Client: The target is an HPr domain-containing protein from unclassified Candidatus Omnitrophota.

Target sequence: MVTIKKKLVVRNKQGLHARPAALFVQIANKFDSEVTVVKDDLEVNGKSIMGILTLAAEKDSSITIIATGKDAHQALLELEKIVTVEETEQKHKAQDASLKARTEAHRGGQAPHSGGQVKHTSEGKAKRCSS

Starting antibody Fv: VH: QVQLQQSGPRLVRPSQTLSLTCAISGDSITNVRYAWSWIRQSPSRGLEWLGRTNANPFGPNYYAVSVKSRITVNPDTSRNQFTLQLNSVTPEDTALYYCARADKKDGLPIEFAYWGQGTLVTVSS VL: QSALTQPASVSGSPGQSITISCTGTSSDVGDLDHVSWYQQHPDKAPKVLLYDVSKRASGVSSRFSGSKSGNTASLTISGLQAEDQADYHCSSSINYPIRVFGGGTKLTVL

Here is the predicted structure of the unmutated complex.
Amino acid sequence: MVTIKKKLVVRNKQGLHARPAALFVQIANKFDSEVTVVKDDLEVNGKSIMGILTLAAEKDSSITIIATGKDAHQALLELEKIVTVEETEQKHKAQDASLKARTEAHRGGQAPHSGGQVKHTSEGKAKRCSS
Amino acid sequence: QVQLQQSGPRLVRPSQTLSLTCAISGDSITNVRYAWSWIRQSPSRGLEWLGRTNANPFGPNYYAVSVKSRITVNPDTSRNQFTLQLNSVTPEDTALYYCARADKKDGLPIEFAYWGQGTLVTVSS
Amino acid sequence: QSALTQPASVSGSPGQSITISCTGTSSDVGDLDHVSWYQQHPDKAPKVLLYDVSKRASGVSSRFSGSKSGNTASLTISGLQAEDQADYHCSSSINYPIRVFGGGTKLTVL
């Protein structure tokens, strides 16, 4: 059992909202490790879309990713790419081409994650494996 | 003034569930800077951290490996308190139980600055 | 799981300095700066003395100081006084956010 933590600055232009948040959660769920994300002492489950959206982590914010488990090193490496590389979502989709259909459906553009009126939670997770 | 006030039974029979409550005054259980912990003390094991929770519904709870299969720590935000439930107790669970506020830095608890008064729980038939 | 090892007891005379050790591993003491120390008088809850290895909690005398070298953290009490007679506990983090405690040290002031 290994715990790895790393403090990162969010470089993604959209921050951890909508698409980057969905990608982060999708990638985190591929690993067995527990994933916790911290911003300003607010701790959230890194495998929860509602958790990640609650952080409201914008570009240039500092967050800490904490991974615990046998695959913690690889999990942190992959998740760091989403946070620190402005085109991370494009590269991860290329790496997971078979997962393209599993990516959360576009929610008619930008679902208001801070406005929060949509309960798209697990329905989005209802595995739109097509598209 | 932050104060943690404990309550709960002092005698529990083997195989039953030990339940304790910690009421918080002078602070809010929903404060993200803090994690709310249970710690016990016995002559054979000394101080033993059992687990923690916080009031963030999307945040994780953590428990010590030694009790992980039997323990639950729950917040009650409406009453500004949190509880310990330890299932299937044995005489080995006899201890002085404390609740404590853990102050956090970068998501890690760094100190237990405020403690409850302690509750001696005896597990015997 | 790693246990933090403390001496069972230490003693000193008023005015002397004593040091209480807390030895763990690289994963709980060596690589992290999250060691804290607690003073516990009989029938009382522990009271935090130090956190982050060497930072004093509010209201704690400068007679209490802390340090770390390798996998061993140390609490030093200078100018021993009768009221320093108590149990002393160290604590650290392992595997976020799990806490562990040392076995405790009984300090006797002769």

Consultant: Every structure and every verdict on binding here comes from computation, and none from experimental measurement.

Client: With sequential numbering, and H: and L: marking the antibody's heavy and light chains, what does H:D106Y do?

Consultant: It is predicted to diminish binding. In the starting design, H:D106 in CDR-H3 hydrogen bonds through its backbone to target D41. The tyrosine variant cannot be placed reliably on the target, so poor accommodation of the bulky ring is only a guess. The start remains the incumbent.

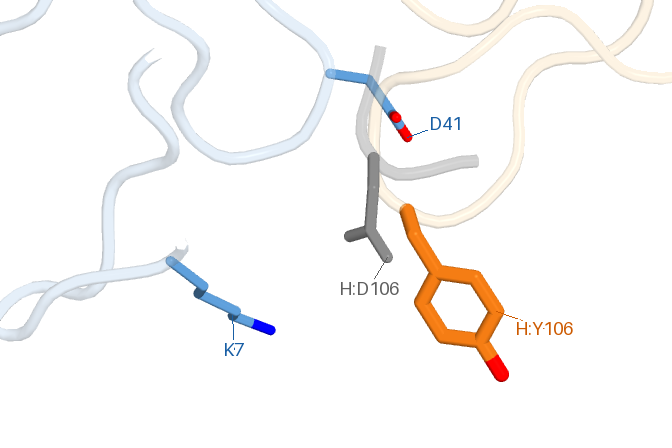
H:D106Y is overlaid on the earlier pose near target K7 and D41, with the old side chain gray, the new one orange and target residues blue. In every panel, a dashed line is a polar contact in that particular model; a bond that most other predictions lack is treated as absent in the text.

Client: What about L:N95D in CDR-L3?

Consultant: Predicted binding is essentially unchanged, so the incumbent stays. The asparagine rests against target T3, whereas the aspartate only grazes M1 and T3. The antibody repositions, gaining a salt bridge from H:K68 to target E34 but losing the H:K104 bridge to E43 and the H:D106 backbone bond to D41. These effects may offset one another.

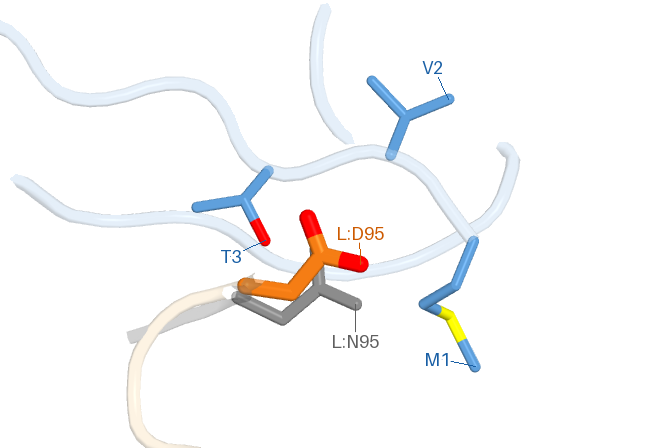
L:N95D is shown beside target M1, V2 and T3.

Client: How does L:D33E in CDR-L1 fare?

Consultant: It is expected to enhance affinity, and it becomes the incumbent. The side chain lengthens and keeps its charge, but neither version holds a steady target contact. Elsewhere, L:Y96 gains a backbone hydrogen bond to target T68, while H:K104 loses its bridge to E43 and H:D106 its bond to D41. These contacts do not readily explain the gain.

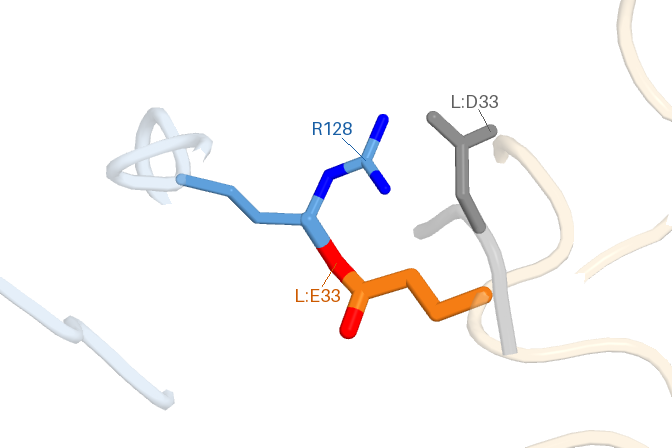
L:D33E appears with target R128, the old binder overlaid on the new pose.

Client: And H:R33H/H:P60F together?

Consultant: Predicted binding is stronger, and both changes carry forward. In CDR-H1, the arginine simply lies against target D41; histidine keeps that contact and adds a hydrogen bond. In CDR-H2, proline's contacts with target E43 and V44 give way to a phenylalanine ring against N45. As the pose adjusts, L:N95 meets target T3 and L:Y96 releases T68. The new hydrogen bond or the broader aromatic surface could help, but this pair cannot separate them.

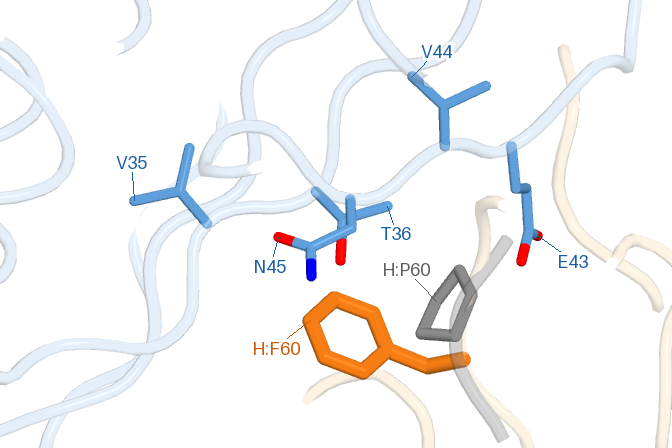
H:P60F is shown among target V35, T36, E43, V44 and N45.

Client: What happens with H:F58Y in CDR-H2?

Consultant: Expected affinity holds level, and the change is not kept. Either ring sits against the target's helical M50 and G51, and either backbone hydrogen bonds to the backbone of target N45. The pose moves, but the added hydroxyl appears to offer nothing extra.

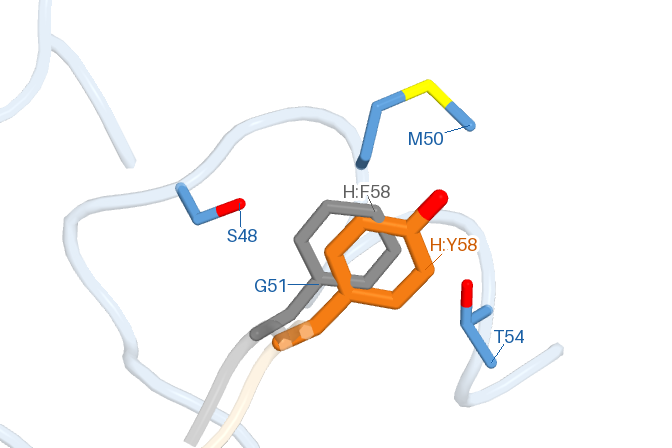
H:F58Y is overlaid in the new pose with target S48, M50, G51 and T54.

Client: Suppose the change is H:D106N?

Consultant: It leaves predicted binding about where it is, and the aspartate stays. In this incumbent, H:D106 only brushes target K7 and D41; asparagine is similarly loose near V38, D40 and D41. The shifted pose also separates L:N95 from target T3. The negative charge seems to contribute little in this setting.

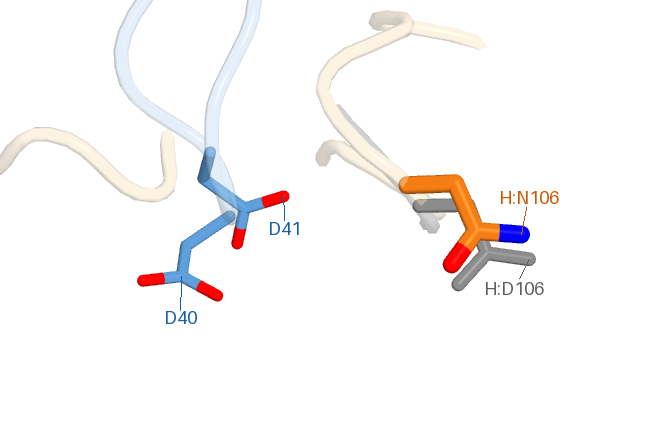
H:D106N is overlaid in the new pose beside target D40 and D41.

Client: How does H:F60R/L:R99W compare?

Consultant: This pair is expected to reduce affinity and is dropped. H:R60 touches target E34 and N45 and hydrogen bonds to N45 and the V35 backbone, where phenylalanine only lies against N45. Neither residue at L:99, in CDR-L3, steadily touches the target. In the altered pose, H:F58 reaches target T54, and L:Y96 gains a backbone bond to T3 but leaves T36. That lost packing might matter, though neither change can be blamed alone.

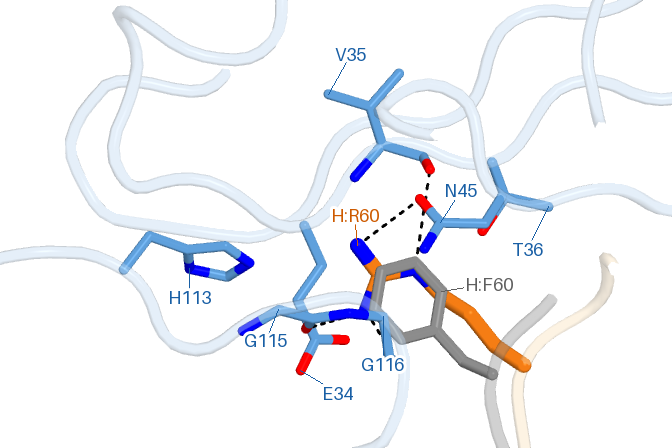
H:F60R is overlaid in the new pose near target E34, V35, T36 and N45.

Client: What does H:N56L do in CDR-H2?

Consultant: Predicted binding is weaker, so the asparagine stays. Its amide hydrogen bonds to the backbone of target E43, a strand residue. Leucine's side chain cannot make that bond and merely skims target L42. With the antibody displaced, H:F58 loses its backbone bond to target N45 and L:N95 leaves T3. New contacts from H:V32 to D41 and H:F60 to V44 apparently fail to compensate.

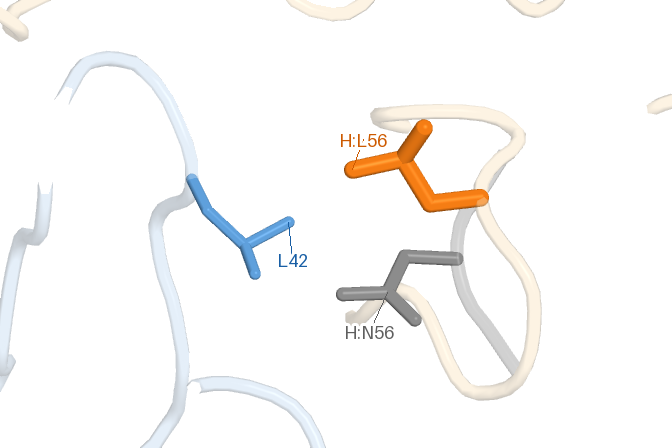
H:N56L is overlaid in the new pose next to target L42.

Client: What if H:F58Y/L:N95D are combined?

Consultant: There is no appreciable change in predicted binding, and neither is adopted. Despite a pose shift, tyrosine preserves the contacts with target N45, M50 and G51, while aspartate loosens the contact with T3. This agrees with their separate results.

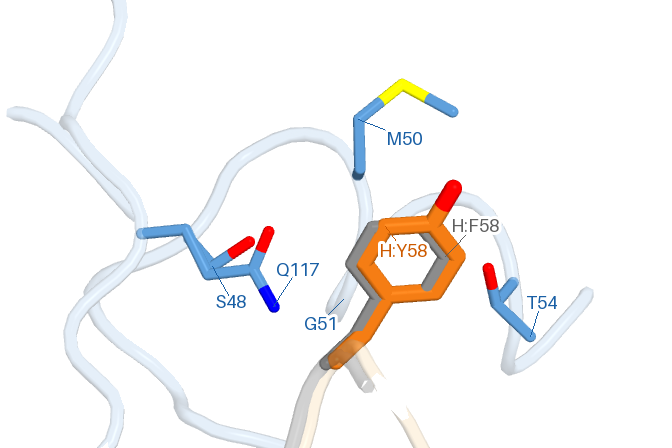
H:F58Y from the paired variant is overlaid in the new pose near target S48, M50, G51 and T54.

Client: And H:L108E in CDR-H3?

Consultant: That is predicted to boost binding, giving a new incumbent. Leucine hardly reaches K5, on a target strand, whereas glutamate forms a salt bridge with it as the pose adjusts. Offering the lysine an opposite charge is the likely benefit, and here the change is made alone.

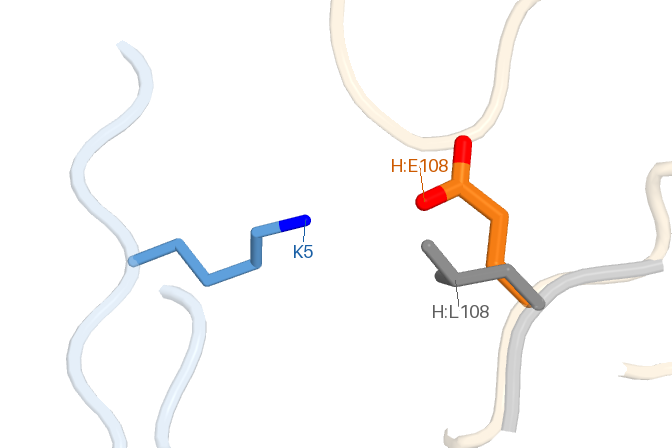
H:L108E is overlaid in the new pose beside target K5.

Client: How does H:N56L behave on this incumbent?

Consultant: It is again predicted to diminish binding and is set aside. The hydrogen bond to the target E43 backbone gives way to a glancing touch on L42, and the shifted H:F60 meets T36. This time H:F58 keeps its backbone bond, which points to asparagine's own bond as the loss that matters in both variants.

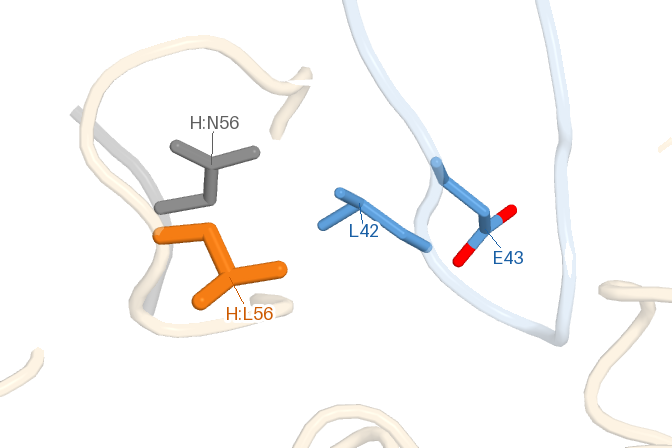
H:N56L is overlaid in the new pose with target L42 and E43.

Client: What is the result for H:H33E?

Consultant: Predicted binding is much weaker, and histidine is retained. It both nestles against target D41 and hydrogen bonds to it, while glutamate scarcely makes contact and the pose moves. Putting one carboxylate near another probably adds repulsion to the cost of the lost bond.

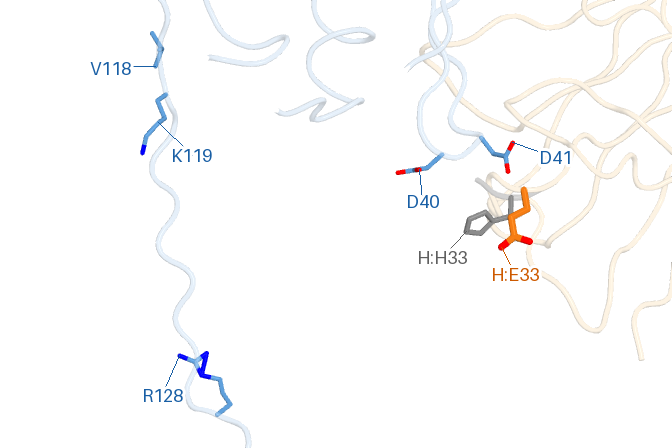
H:H33E is shown with target D40, D41, V118, K119 and R128.

Client: How about H:E111M/L:V29D?

Consultant: The pair is expected to enhance affinity, and both changes join the incumbent. Neither H:111 in CDR-H3 nor L:29 in CDR-L1 has a lasting target contact before or after, so direct contacts offer no explanation. The pose does move, and an indirect effect on loop shape is possible, but the credit cannot be divided.

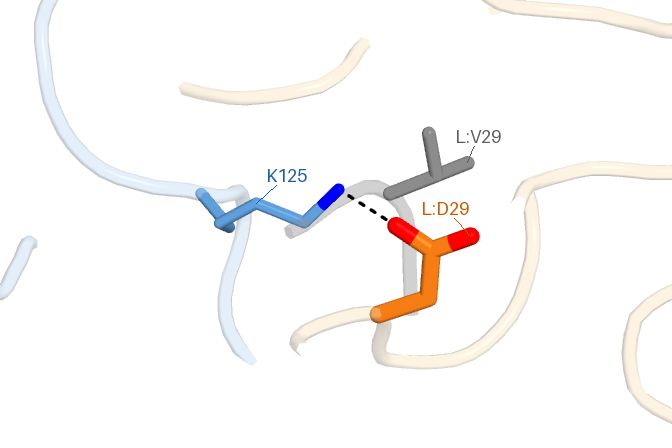
L:V29D is overlaid in the new pose with target K125.

Client: What comes of H:F60P/H:E108I?

Consultant: It is predicted to diminish binding sharply, so the incumbent stands. Proline touches target V44 in place of the ring's contacts with E34 and N45. Isoleucine still meets target K5 but cannot form the salt bridge. In addition, H:Y62 loses its hydrogen bond and packing with target E34, and H:D106 loses the bridge it makes to K7 in the incumbent, although H:K68 gains one to E34. Both changes plausibly contribute, in unknown shares.

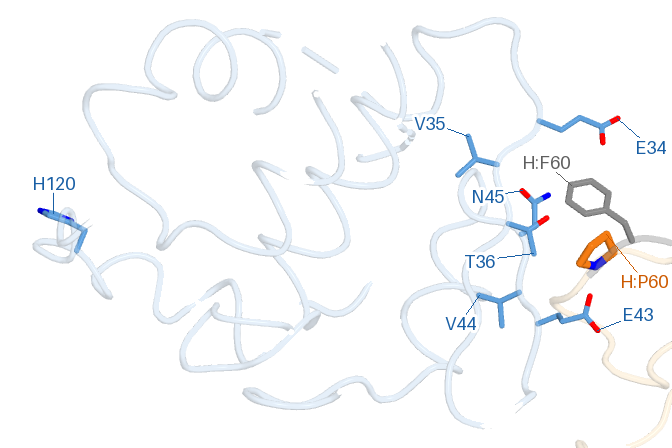
H:F60P is shown among target E34, V35, T36, E43, V44 and N45.

Client: And H:N56D/L:Y96R?

Consultant: A large reduction in affinity is expected, and neither change is kept. In the incumbent, H:N56 bonds to the target E43 backbone, while L:Y96 in CDR-L3 lies across T36, E43 and I66 and hydrogen bonds to E43. The variant has no trustworthy pose, so its contacts are unknown. Aspartate lacks the amide's hydrogen bond donor and arginine lacks the aromatic ring; either loss could be responsible.

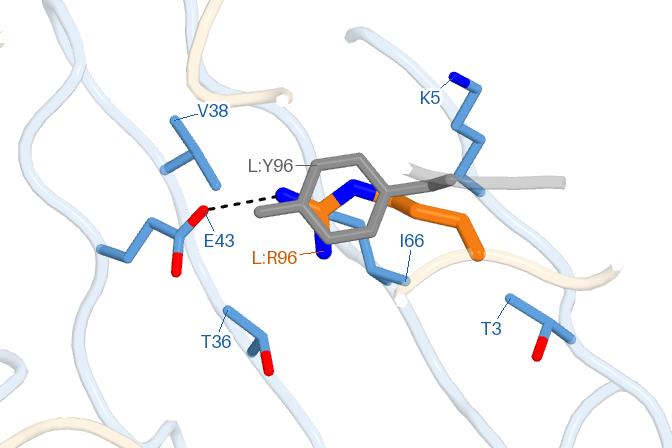
L:Y96R is shown with target T3, K5, T36, V38, E43 and I66.

Client: What does H:F60R do by itself?

Consultant: Predicted binding is comparable, and phenylalanine stays. Arginine keeps the contacts with target E34 and N45, adding a salt bridge to E34 and hydrogen bonds to T36, N45 and the V35 backbone. After a shift, H:F58 also reaches target T54 and L:N95 bonds to T3. The cost of immobilizing a flexible, charged side chain and stripping away its water may cancel these gains. The result casts suspicion on L:R99W in the earlier pair, though the incumbent differs.

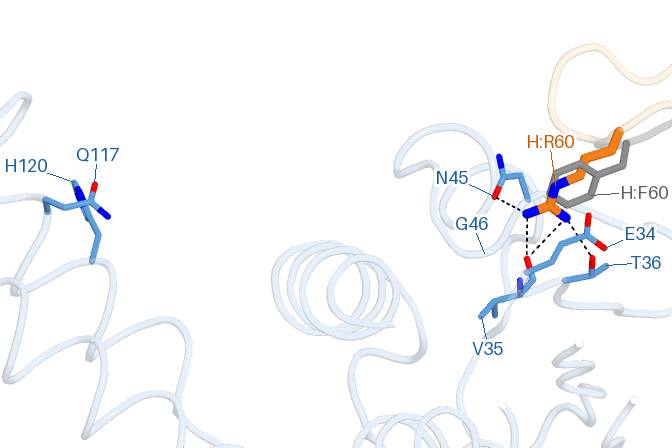
H:F60R is overlaid in the new pose near target E34, V35, T36, N45 and G46.

Client: How does L:D29V/L:N95D turn out?

Consultant: Expected affinity is about the same, leaving the incumbent in place. L:29 still has no steady partner. In a shifted pose, L:D95 hydrogen bonds to target T3 and touches T3 and K125, where asparagine only grazes T3. Since L:N95D is neutral elsewhere, this hints that L:D29 is dispensable and H:E111M matters more, but no variant isolates that.

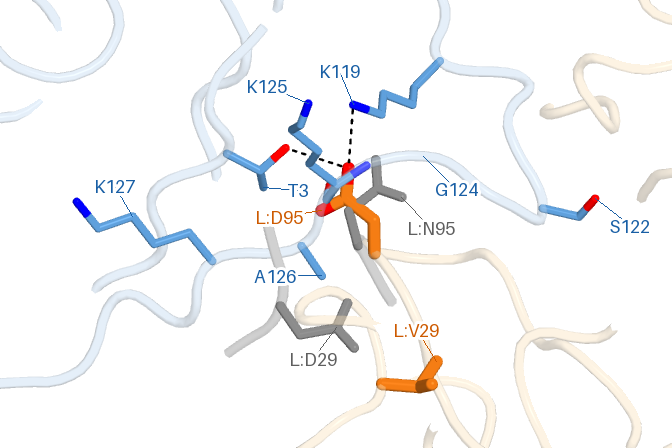
L:D29V/L:N95D is shown with target T3, K119, S122, G124, K125, A126 and K127.

Client: Which design ranks highest overall?

Consultant: The one carrying H:R33H/H:P60F/H:L108E/H:E111M/L:V29D/L:D33E. Its predicted binding is far stronger than the start's, and its interface is modelled with confidence.

Its sequence: VH: QVQLQQSGPRLVRPSQTLSLTCAISGDSITNVHYAWSWIRQSPSRGLEWLGRTNANPFGFNYYAVSVKSRITVNPDTSRNQFTLQLNSVTPEDTALYYCARADKKDGEPIMFAYWGQGTLVTVSS VL: QSALTQPASVSGSPGQSITISCTGTSSDDGDLEHVSWYQQHPDKAPKVLLYDVSKRASGVSSRFSGSKSGNTASLTISGLQAEDQADYHCSSSINYPIRVFGGGTKLTVL

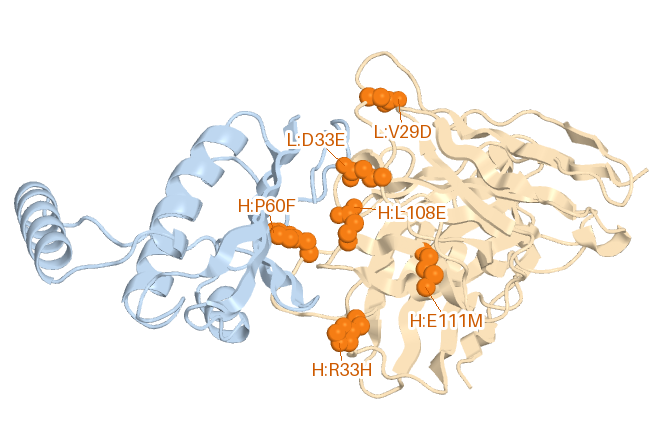
The whole final complex is shown with the target pale blue, the binder pale orange and side chains that differ from the start as orange spheres.

Client: What does this target want from a binder?

Consultant: The predictions favor hydrogen bond donors and positive charges around target D41 and E43. H:R52 and H:K104 form salt bridges with E43, H:N54 and L:Y96 hydrogen bond to it, and the H:N56 amide holds its backbone. D41 is met by H:H33, H:K104 and the backbones of H:D106 and H:G107. The target's lysines suit acidic partners: H:E108 for K5 and, less certainly, H:D106 for K7.

Aromatic side chains supply much of the packing. Phenylalanine or tyrosine at H:58 covers target M50 and G51 while its backbone pairs with N45. L:Y96 covers T36 and I66, and framework H:Y62 meets E34. At H:60, phenylalanine and arginine both serve against target E34 and N45, suggesting that reach matters more than charge.

The predictions argue against an acid at H:33, leucine at H:56 and tyrosine at H:106. They also disfavor H:F60P/H:E108I, H:N56D/L:Y96R and H:F60R/L:R99W, although that evidence applies to each pair as a whole.